# Substitutions in a minibinder against Moraxella PrtN

The target was the pyocin activator protein PrtN from Moraxella.

Target sequence: MQISTQDYLFLQFGRLVISLDDVCAVYFPQLKRTQITRKAGEQGFPFPCFRLVDSQKAPYFVHVSELAKAFDKARTTVNSDHAKLHA

Starting binder sequence: SEAEGRPLTPEERRKARRVLALFEEGMRTGDFSPLYRFMDRNLPPDSPEYRELRRIIDEALAQ

Predicted structure:
């Protein structure tokens, strides 16, 4: 079976622009909301996070394409590290 | 469109889980009719979500 990371994530969340809270509920479940907000503001996630309005209270969002790119990049890095260890 | 840019409701989360499960069933069986029936009952046919699902199914069937 071959489905792109982006299409899988769309199937999983049902959205092209996904709230960061929804992403973290699935992929970073150990983070509390205050930790999520702080990490997003520090640009600490492996994907860009944005707000739709200029407000410190506005929620963060992620484009599904950027989320997929980050996941594919992480997989590529792990595969390279694995190959180096088995050389 | 107007569904973009907001958090999922509990209902929307349940529907997304069902969509994924039905898609996986279609991949195993080659029959996406159950997913199409769910889409027709649960999504506006002119919605971005419906269009994206149809594209994904079409691409899966073309493999």
């Amino acid at each position: 079976m071959q489905i792109s990371t982006q299409d899988y994530l769309f199937l999983q969340f049902g959205r092209l622009v996904i709230s960061l809270d929804d992403v973290c509920a699935v992929y970073f479940p150990q983070l509390k909301r205050t930790q999520i907000t702080r990490k997003a503001g520090e640009q600490g996630f492996p994907f860009p996070c944005f707000r739709l309005v200029d407000s410190q209270k506005a929620p963060y969002f992620v484009h599904v394409s950027e989320l997929a790119k980050a996941f594919d990049k992480a997989r590529t890095t792990v595969n390279s590290d694995h190959a180096k260890l088995h050389a | 469109s107007e569904a973009e840019g907001r958090p999922l409701t509990p209902e929307e989360r349940r529907k997304a889980r069902r969509v994924l499960a039905l898609f996986e069933e279609g991949m195993r069986t080659g029959d996406f009719s159950p997913l199409y029936r769910f889409m027709d009952r649960n999504l506006p046919p002119d919605s971005p979500e419906y269009r994206e699902l149809r594209r994904i199914i079409d691409e899966a069937l073309a493999q």

All structures and binding effects described here, however plausible, were computed rather than measured.

## 1. L8Y and E12N

In the starting design, the first parent, loop residue Leu8 packed against target Arg15 and Asp22, and Glu12 in helix 1 formed a salt bridge with Arg15. Taking on L8Y and E12N was predicted to impair engagement with the target. Tyr8 kept a backbone hydrogen bond to Asp22, but neutral Asn12 only grazed Arg15, and neighboring loop contacts disappeared. Losing both packing and charge pairing at Arg15 may have loosened the loop.

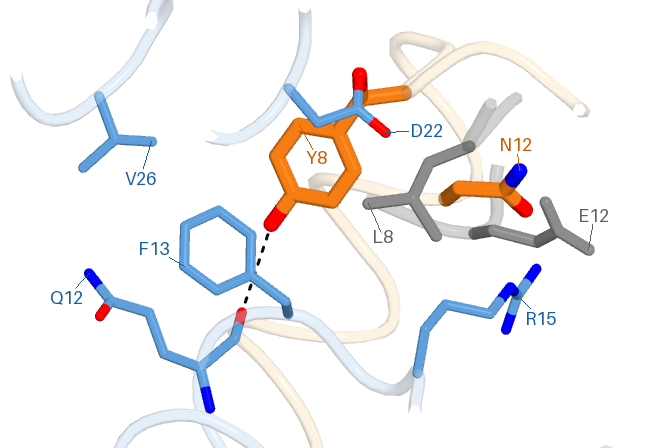
L8Y and E12N near target Arg15 and Asp22, with old side chains gray, new ones orange and target residues blue. Throughout, dashed lines are the polar contacts of just the one model drawn; a bond that most other predictions lack is treated as absent in the text.

## 2. E4Q and A16S

Binder loop residue Glu4 packed on target Leu16 and Val17 and hydrogen-bonded to their backbone, while Ala16 in helix 1 lightly touched target Leu11 through Gly14. With E4Q and A16S, the mutant likely ranked alongside the parent, which was retained. Gln4 kept only the Val17 bond, and Ser16 bonded to the backbone of target Phe13, so gains and losses may have balanced.

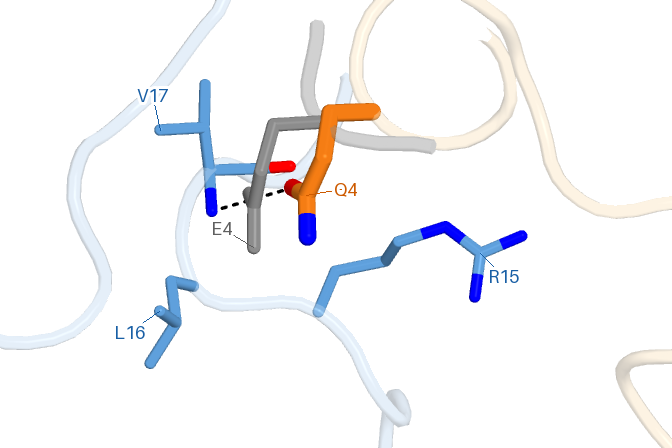
E4Q beside target Arg15, Leu16 and Val17.

## 3. L8T and I56F

Binder Leu8 rested on target Arg15 and Asp22, and Ile56 in helix 3 lay against target Asp7, Phe10 and Leu11. Per the model, L8T with I56F probably lowered affinity sharply. No reliable binding arrangement emerged. Threonine offers less nonpolar surface than leucine and phenylalanine needs more room than isoleucine, but neither explanation could be confirmed.

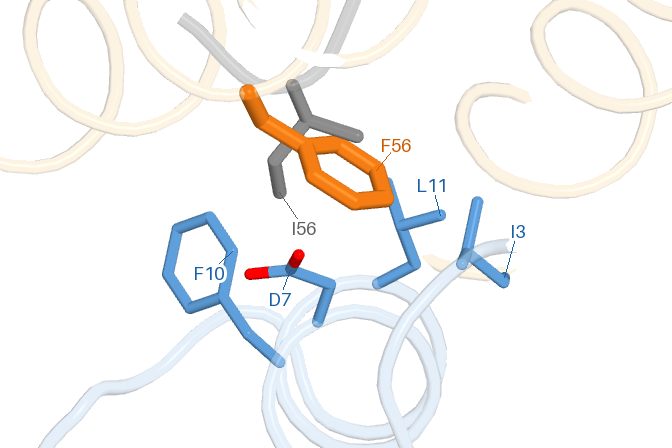
I56F with target Ile3, Asp7, Phe10 and Leu11.

## 4. R13K and I56L

Arg13 in binder helix 1 only brushed target Asp22, whereas Ile56 packed on the target helix carrying Phe10. The modelled interface after R13K and I56L was much less stable. Both new residues kept the same partners, although contacts from binder Glu4, Glu52 and Gln63 were lost. The local contacts did not explain so large a penalty for such conservative substitutions.

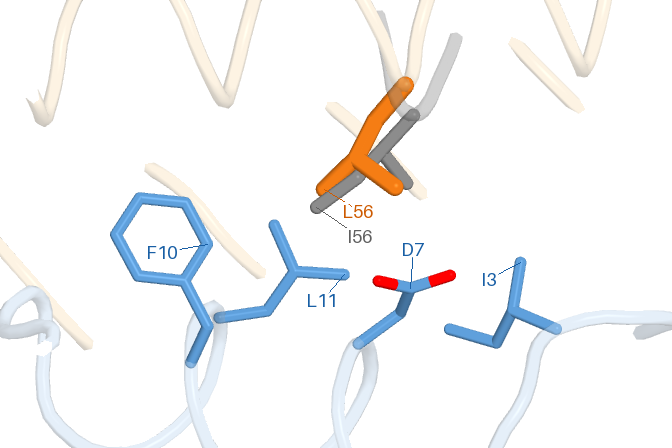
I56L with target Ile3, Asp7, Phe10 and Leu11.

## 5. E4A and Q63R

Binder Glu4 hydrogen-bonded to the backbone of target Leu16 and Val17, and the C-terminal Gln63 to that of target Gln2. Introducing E4A and Q63R was expected to weaken engagement. Ala4 made no lasting contact, and Arg63 packed on Gln2 without the hydrogen bond. Weaker attachment at both ends of the binder was a possible cause.

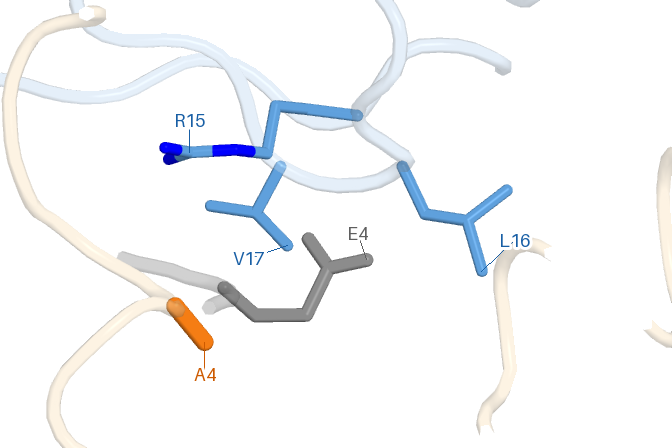
E4A beside target Arg15, Leu16 and Val17.

## 6. F23L and E52A

Phe23 in binder helix 1 packed on target Ile3 and Leu11. Glu52 in helix 3 lay on target Phe10 and Leu16, near the like-charged Asp7. With F23L and E52A, the mutant likely ranked far below the parent. The model could not place it confidently on the target. Both side chains became smaller, so lost packing may have outweighed any relief of repulsion.

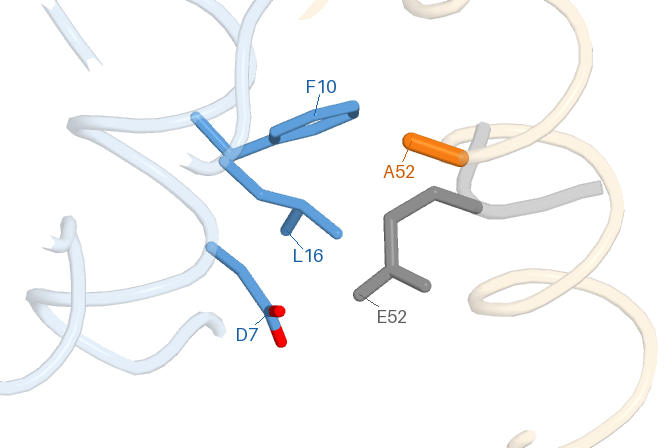
E52A with target Asp7, Phe10 and Leu16.

## 7. R6V and R55Y

Binder loop residue Arg6 sat near the similarly positive target Arg15, and Arg55 in helix 3 formed a salt bridge with target Asp7. According to the model, R6V with R55Y probably reduced affinity greatly. The bound position was uncertain. Tyrosine cannot replace the positive charge that paired with Asp7, which suggested a cause without excluding an effect of Val6.

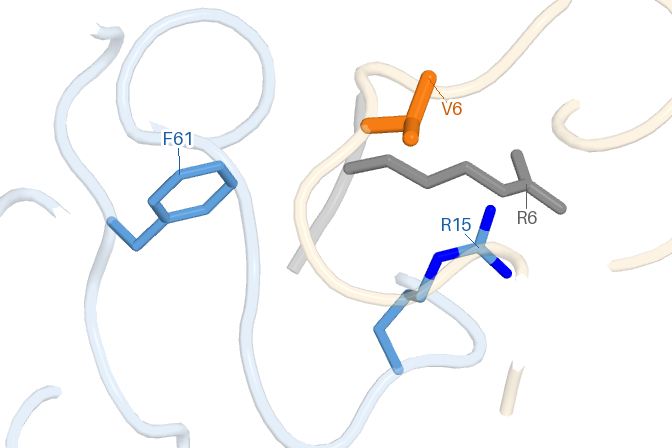
R6V near target Arg15 and Phe61.

## 8. P7V and M27L

Binder loop residue Pro7 packed on target Ser19, and Met27 in helix 1 on target Met1. After P7V and M27L, the computed interface was far less stable. Val7 only skimmed target Ser19 and Asp22, Leu27 had no persistent partner, and binder Glu4 lost its bond to Val17. The rigidity of proline and the reach of methionine may each have mattered.

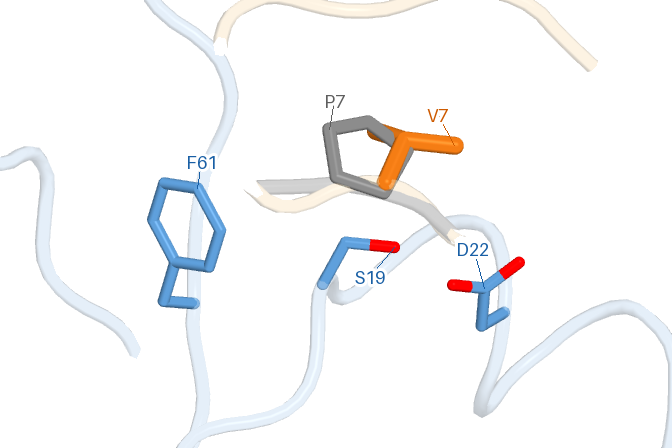
P7V with target Ser19, Asp22 and Phe61.

## 9. G5L and Q63R

Binder loop residue Gly5 made glancing contact with target Leu52 and Phe61, and Gln63 bonded to target Gln2. Taking on G5L and Q63R was predicted to preserve engagement, and the parent was kept. Leu5 packed on target Val17, Leu52 and Phe61, while Arg63 disengaged and binder Ala3 and Glu4 lost hydrogen bonds. The added hydrophobic packing may have offset these losses.

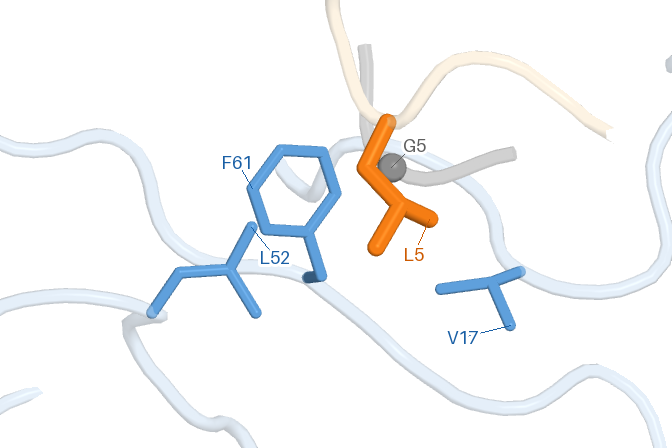
G5L with target Val17, Leu52 and Phe61.

## 10. R55F and E59I

In binder helix 3, Arg55 paired with target Asp7, while Glu59 placed a like charge near it. With R55F and E59I, the mutant likely ranked well below the parent. No dependable complex was obtained. As in mutant 7, the Asp7 partner had been removed, and nonpolar side chains were presumably poor neighbors for that carboxylate.

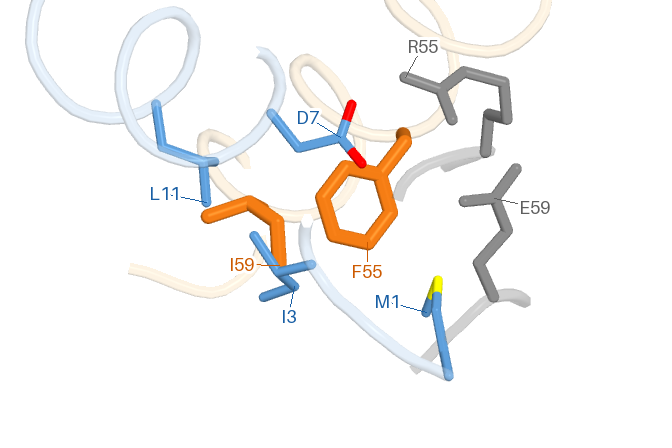
R55F and E59I with target Met1, Ile3, Asp7 and Leu11.

## 11. E4K and E12K

Binder Glu4 bonded to the target backbone just after Arg15, and Glu12 paired with the Arg15 side chain. Per the model, E4K with E12K probably caused a large drop in affinity. Lys4 had no stable contact, Lys12 brought positive charge close to Arg15, and binder Ala3 lost its bond to that residue. Repulsion had plausibly replaced attraction.

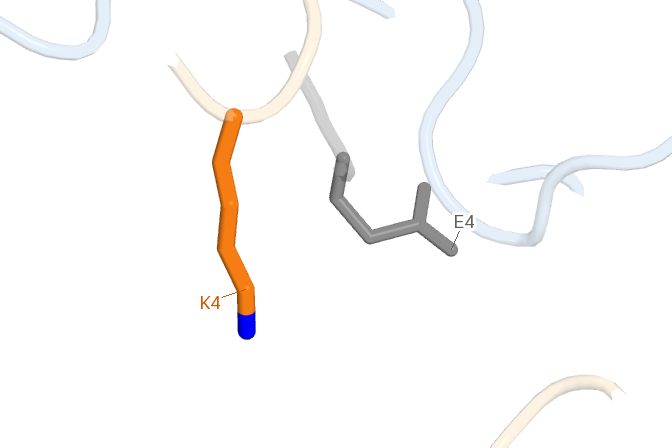
E4K, with the old binder laid onto the new pose and no target residue close enough to be drawn.

## 12. M27Q and Q63R

Binder Met27 and Gln63 contacted the target's N-terminus, at Met1 and Gln2 respectively. The interface after M27Q and Q63R was predicted to be less stable. Both new residues touched this region only faintly, and binder Ala3, Glu4 and Ile56 also lost contacts. Because Q63R had been tolerated alongside G5L, lost packing at position 27 was a reasonable suspect, though it was not isolated.

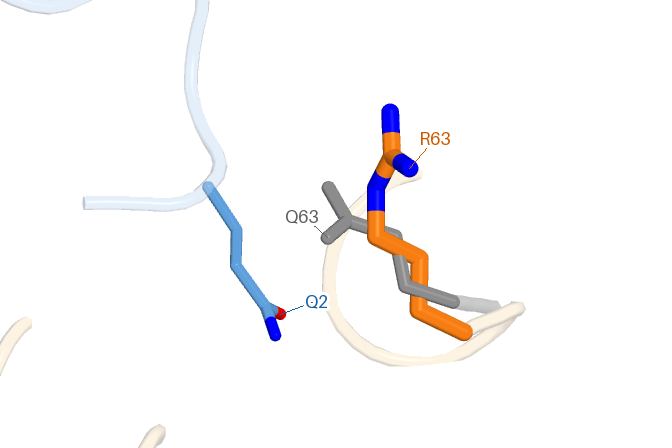
Q63R near target Gln2.

## 13. E4Q and E12D

Binder Glu4 lay along target Leu16 and Val17, and Glu12 formed the salt bridge with target Arg15. Adopting E4Q and E12D was predicted to enhance engagement, and this mutant became the parent. Asp12 kept the bridge, whereas Gln4 held no steady contact. The shorter acid may have held Arg15 in a better geometry, but the contacts alone did not account for the gain.

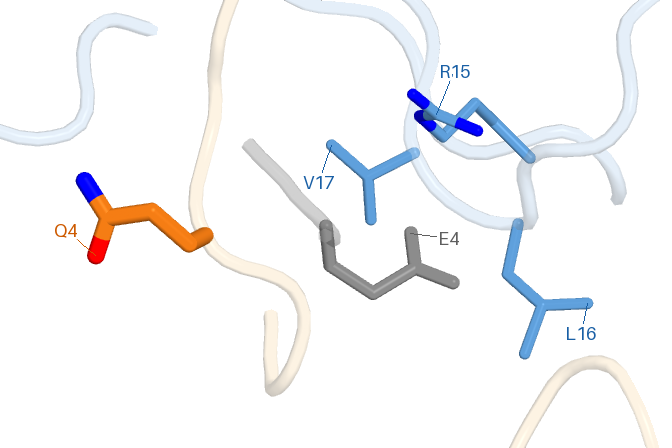
E4Q with target Arg15, Leu16 and Val17.

## 14. A16P and E49V

In the new parent, binder Ala16 packed on target Phe13, and Glu49 in helix 3 on target Phe10. With A16P and E49V, the mutant likely ranked far below that parent. Pro16 contacted Phe13 and Gly14, and Val49 stayed on Phe10, but the Asp12 salt bridge and the bond from binder Leu8 to Asp22 were lost. Proline lacks the amide hydrogen used in helical bonding and may have distorted helix 1.

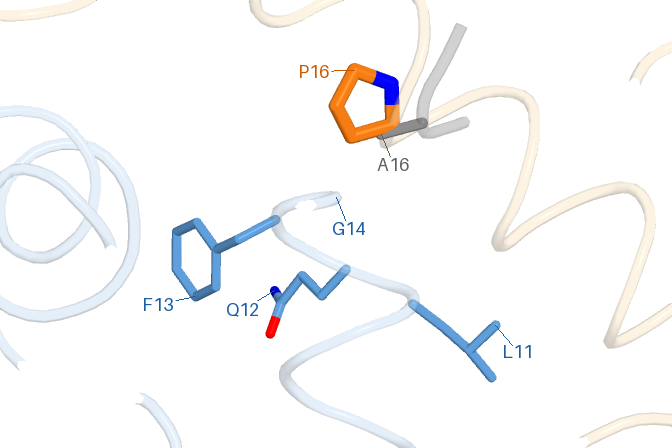
A16P beside target Leu11 through Gly14.

## 15. R6K and P48L

Binder Arg6 lay near the like charge of target Arg15, and Pro48 in helix 3 scarcely reached target Leu16. Per the model, R6K with P48L probably boosted affinity, and both were carried into the next parent. Leu48 packed on Leu16, while Lys6 only grazed target Arg15 and Phe61. Binder Gln4 now packed on Arg15 and bonded to the Leu16 backbone, and Leu8 reached target Phe13. Better hydrophobic coverage and reduced repulsion could both have contributed.

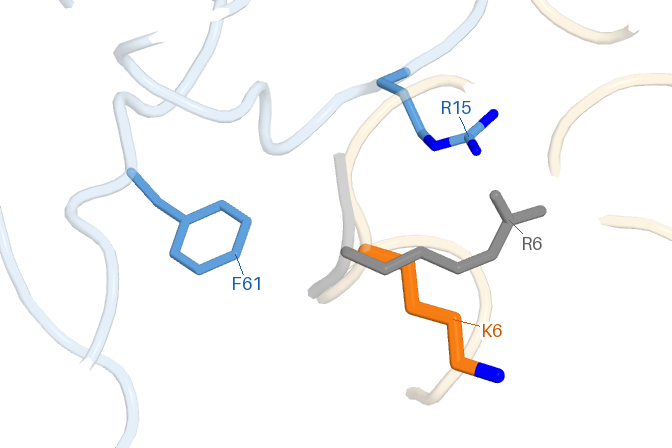
R6K near target Arg15 and Phe61.

## 16. A3D and A16N

Binder loop residue Ala3 bonded to target Arg15 through its backbone, and Ala16 lightly touched target Leu11 through Gly14. The modelled interface after A3D and A16N was about as stable as before, so the parent was unchanged. Asp3 kept the bond, which did not involve its side chain. Asn16 packed on target Gln12 and Phe13 and bonded to the Phe13 backbone, while binder Leu8 lost Phe13. As with Ser16, an added hydrogen bond brought no evident net benefit.

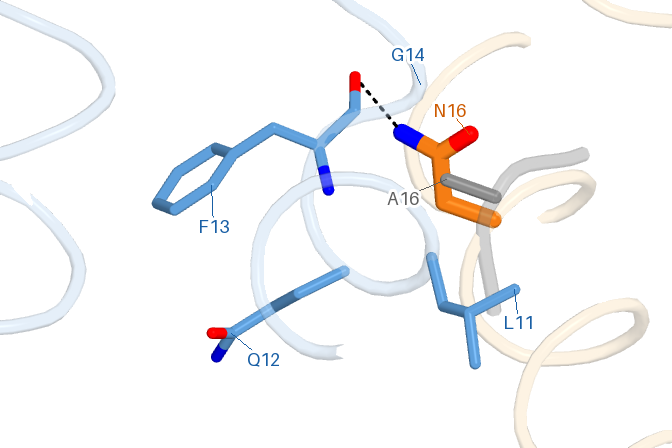
A16N beside target Leu11 through Gly14.

## 17. A16K and E49M

Binder Ala16 sat at the edge of target Leu11 through Gly14, and Glu49 rested on target Phe10. Taking on A16K and E49M was expected to impair engagement severely. Lys16 packed on Phe13 and Gly14, and Met49 on Phe10 and Leu11, but the Asp12 salt bridge broke and binder Leu53 shifted from Phe10 to Leu11. Lysine may have disturbed the nearby charge pair, although replacement of Glu49, shared with mutant 14, was also a candidate.

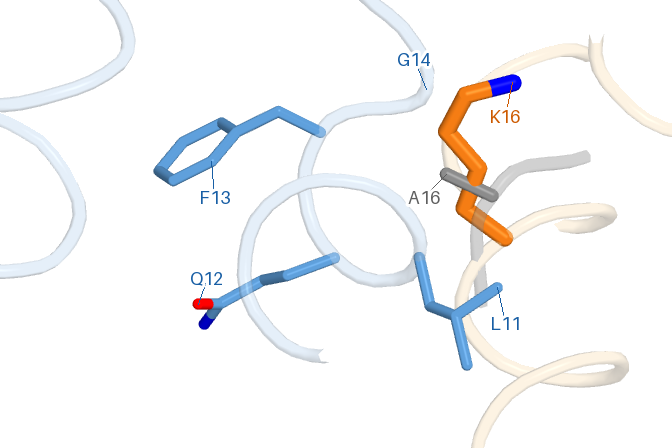
A16K beside target Leu11 through Gly14.

## 18. L8H and F23I

Binder Leu8 packed on target Phe13, Arg15 and Asp22, and Phe23 on target Ile3 and Leu11. With L8H and F23I, the mutant likely ranked far below the parent. The model gave no trustworthy placement. A more polar residue at position 8 and loss of the ring at position 23 may have weakened separate packing sites at once.

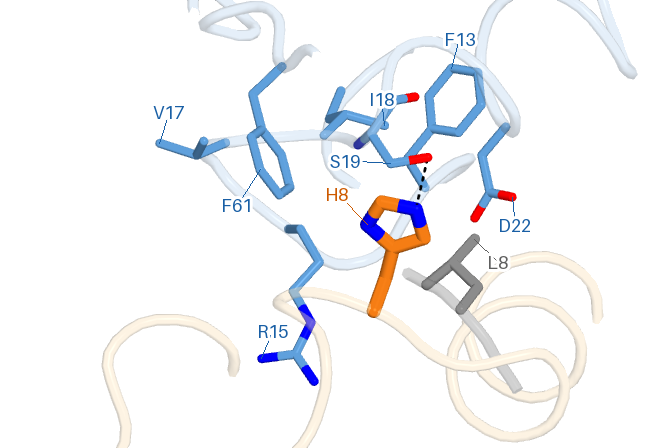
L8H with surrounding target residues, including Phe13, Arg15 and Asp22.

## The resulting design and the target's preferences

Mutant 15 was the best design overall, carrying E4Q, R6K, E12D and P48L. It was predicted to bind far better than the starting design, with a confidently modelled interface.

Final binder sequence: SEAQGKPLTPEDRRKARRVLALFEEGMRTGDFSPLYRFMDRNLPPDSLEYRELRRIIDEALAQ

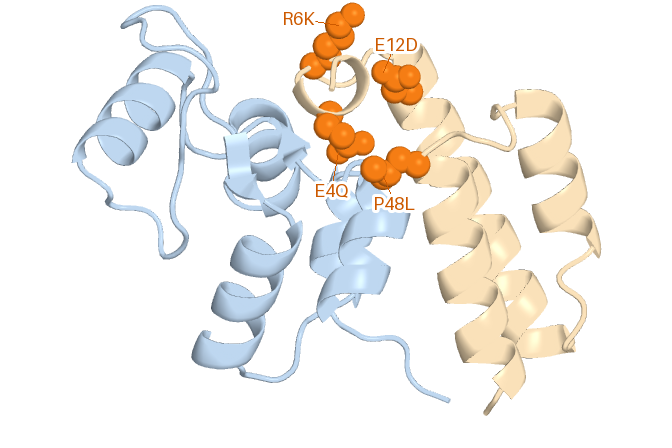
The final complex, with the target pale blue, the binder pale orange and side chains that differ from the start as orange spheres.

Because substitutions came in pairs, preferences at single positions remained inferences. Around target Arg15, the predictions favored an acid at binder position 12, with aspartate in the best design, and every mutant seen to lose this salt bridge fared worse. They also favored Leu8 for packing, a backbone hydrogen bond from position 3, and a polar residue such as Gln4 able to bond to the backbone of target Leu16 and Val17. Binder position 16 tolerated alanine, serine or asparagine.

Across target Ile3, Tyr8, Phe10, Leu11 and Leu16, the predictions favored nonpolar packing from binder Leu20, Phe23, Leu48, Leu53 and Ile56, supported by the side chains of Glu49 and Glu52. Target Asp7 appeared to need a positive partner, supplied by Arg55. Mutants that removed the nearby like charges of Glu52 or Glu59 showed no benefit, although each carried another substitution.

The predictions argued against a neutral or positive residue at binder position 12, proline or lysine at 16, aromatic replacements for Arg55 and nonpolar replacements for Glu49. Every mutant that altered Pro7, Leu8, Phe23, Met27 or Ile56 also ranked lower, even when the substitution was conservative.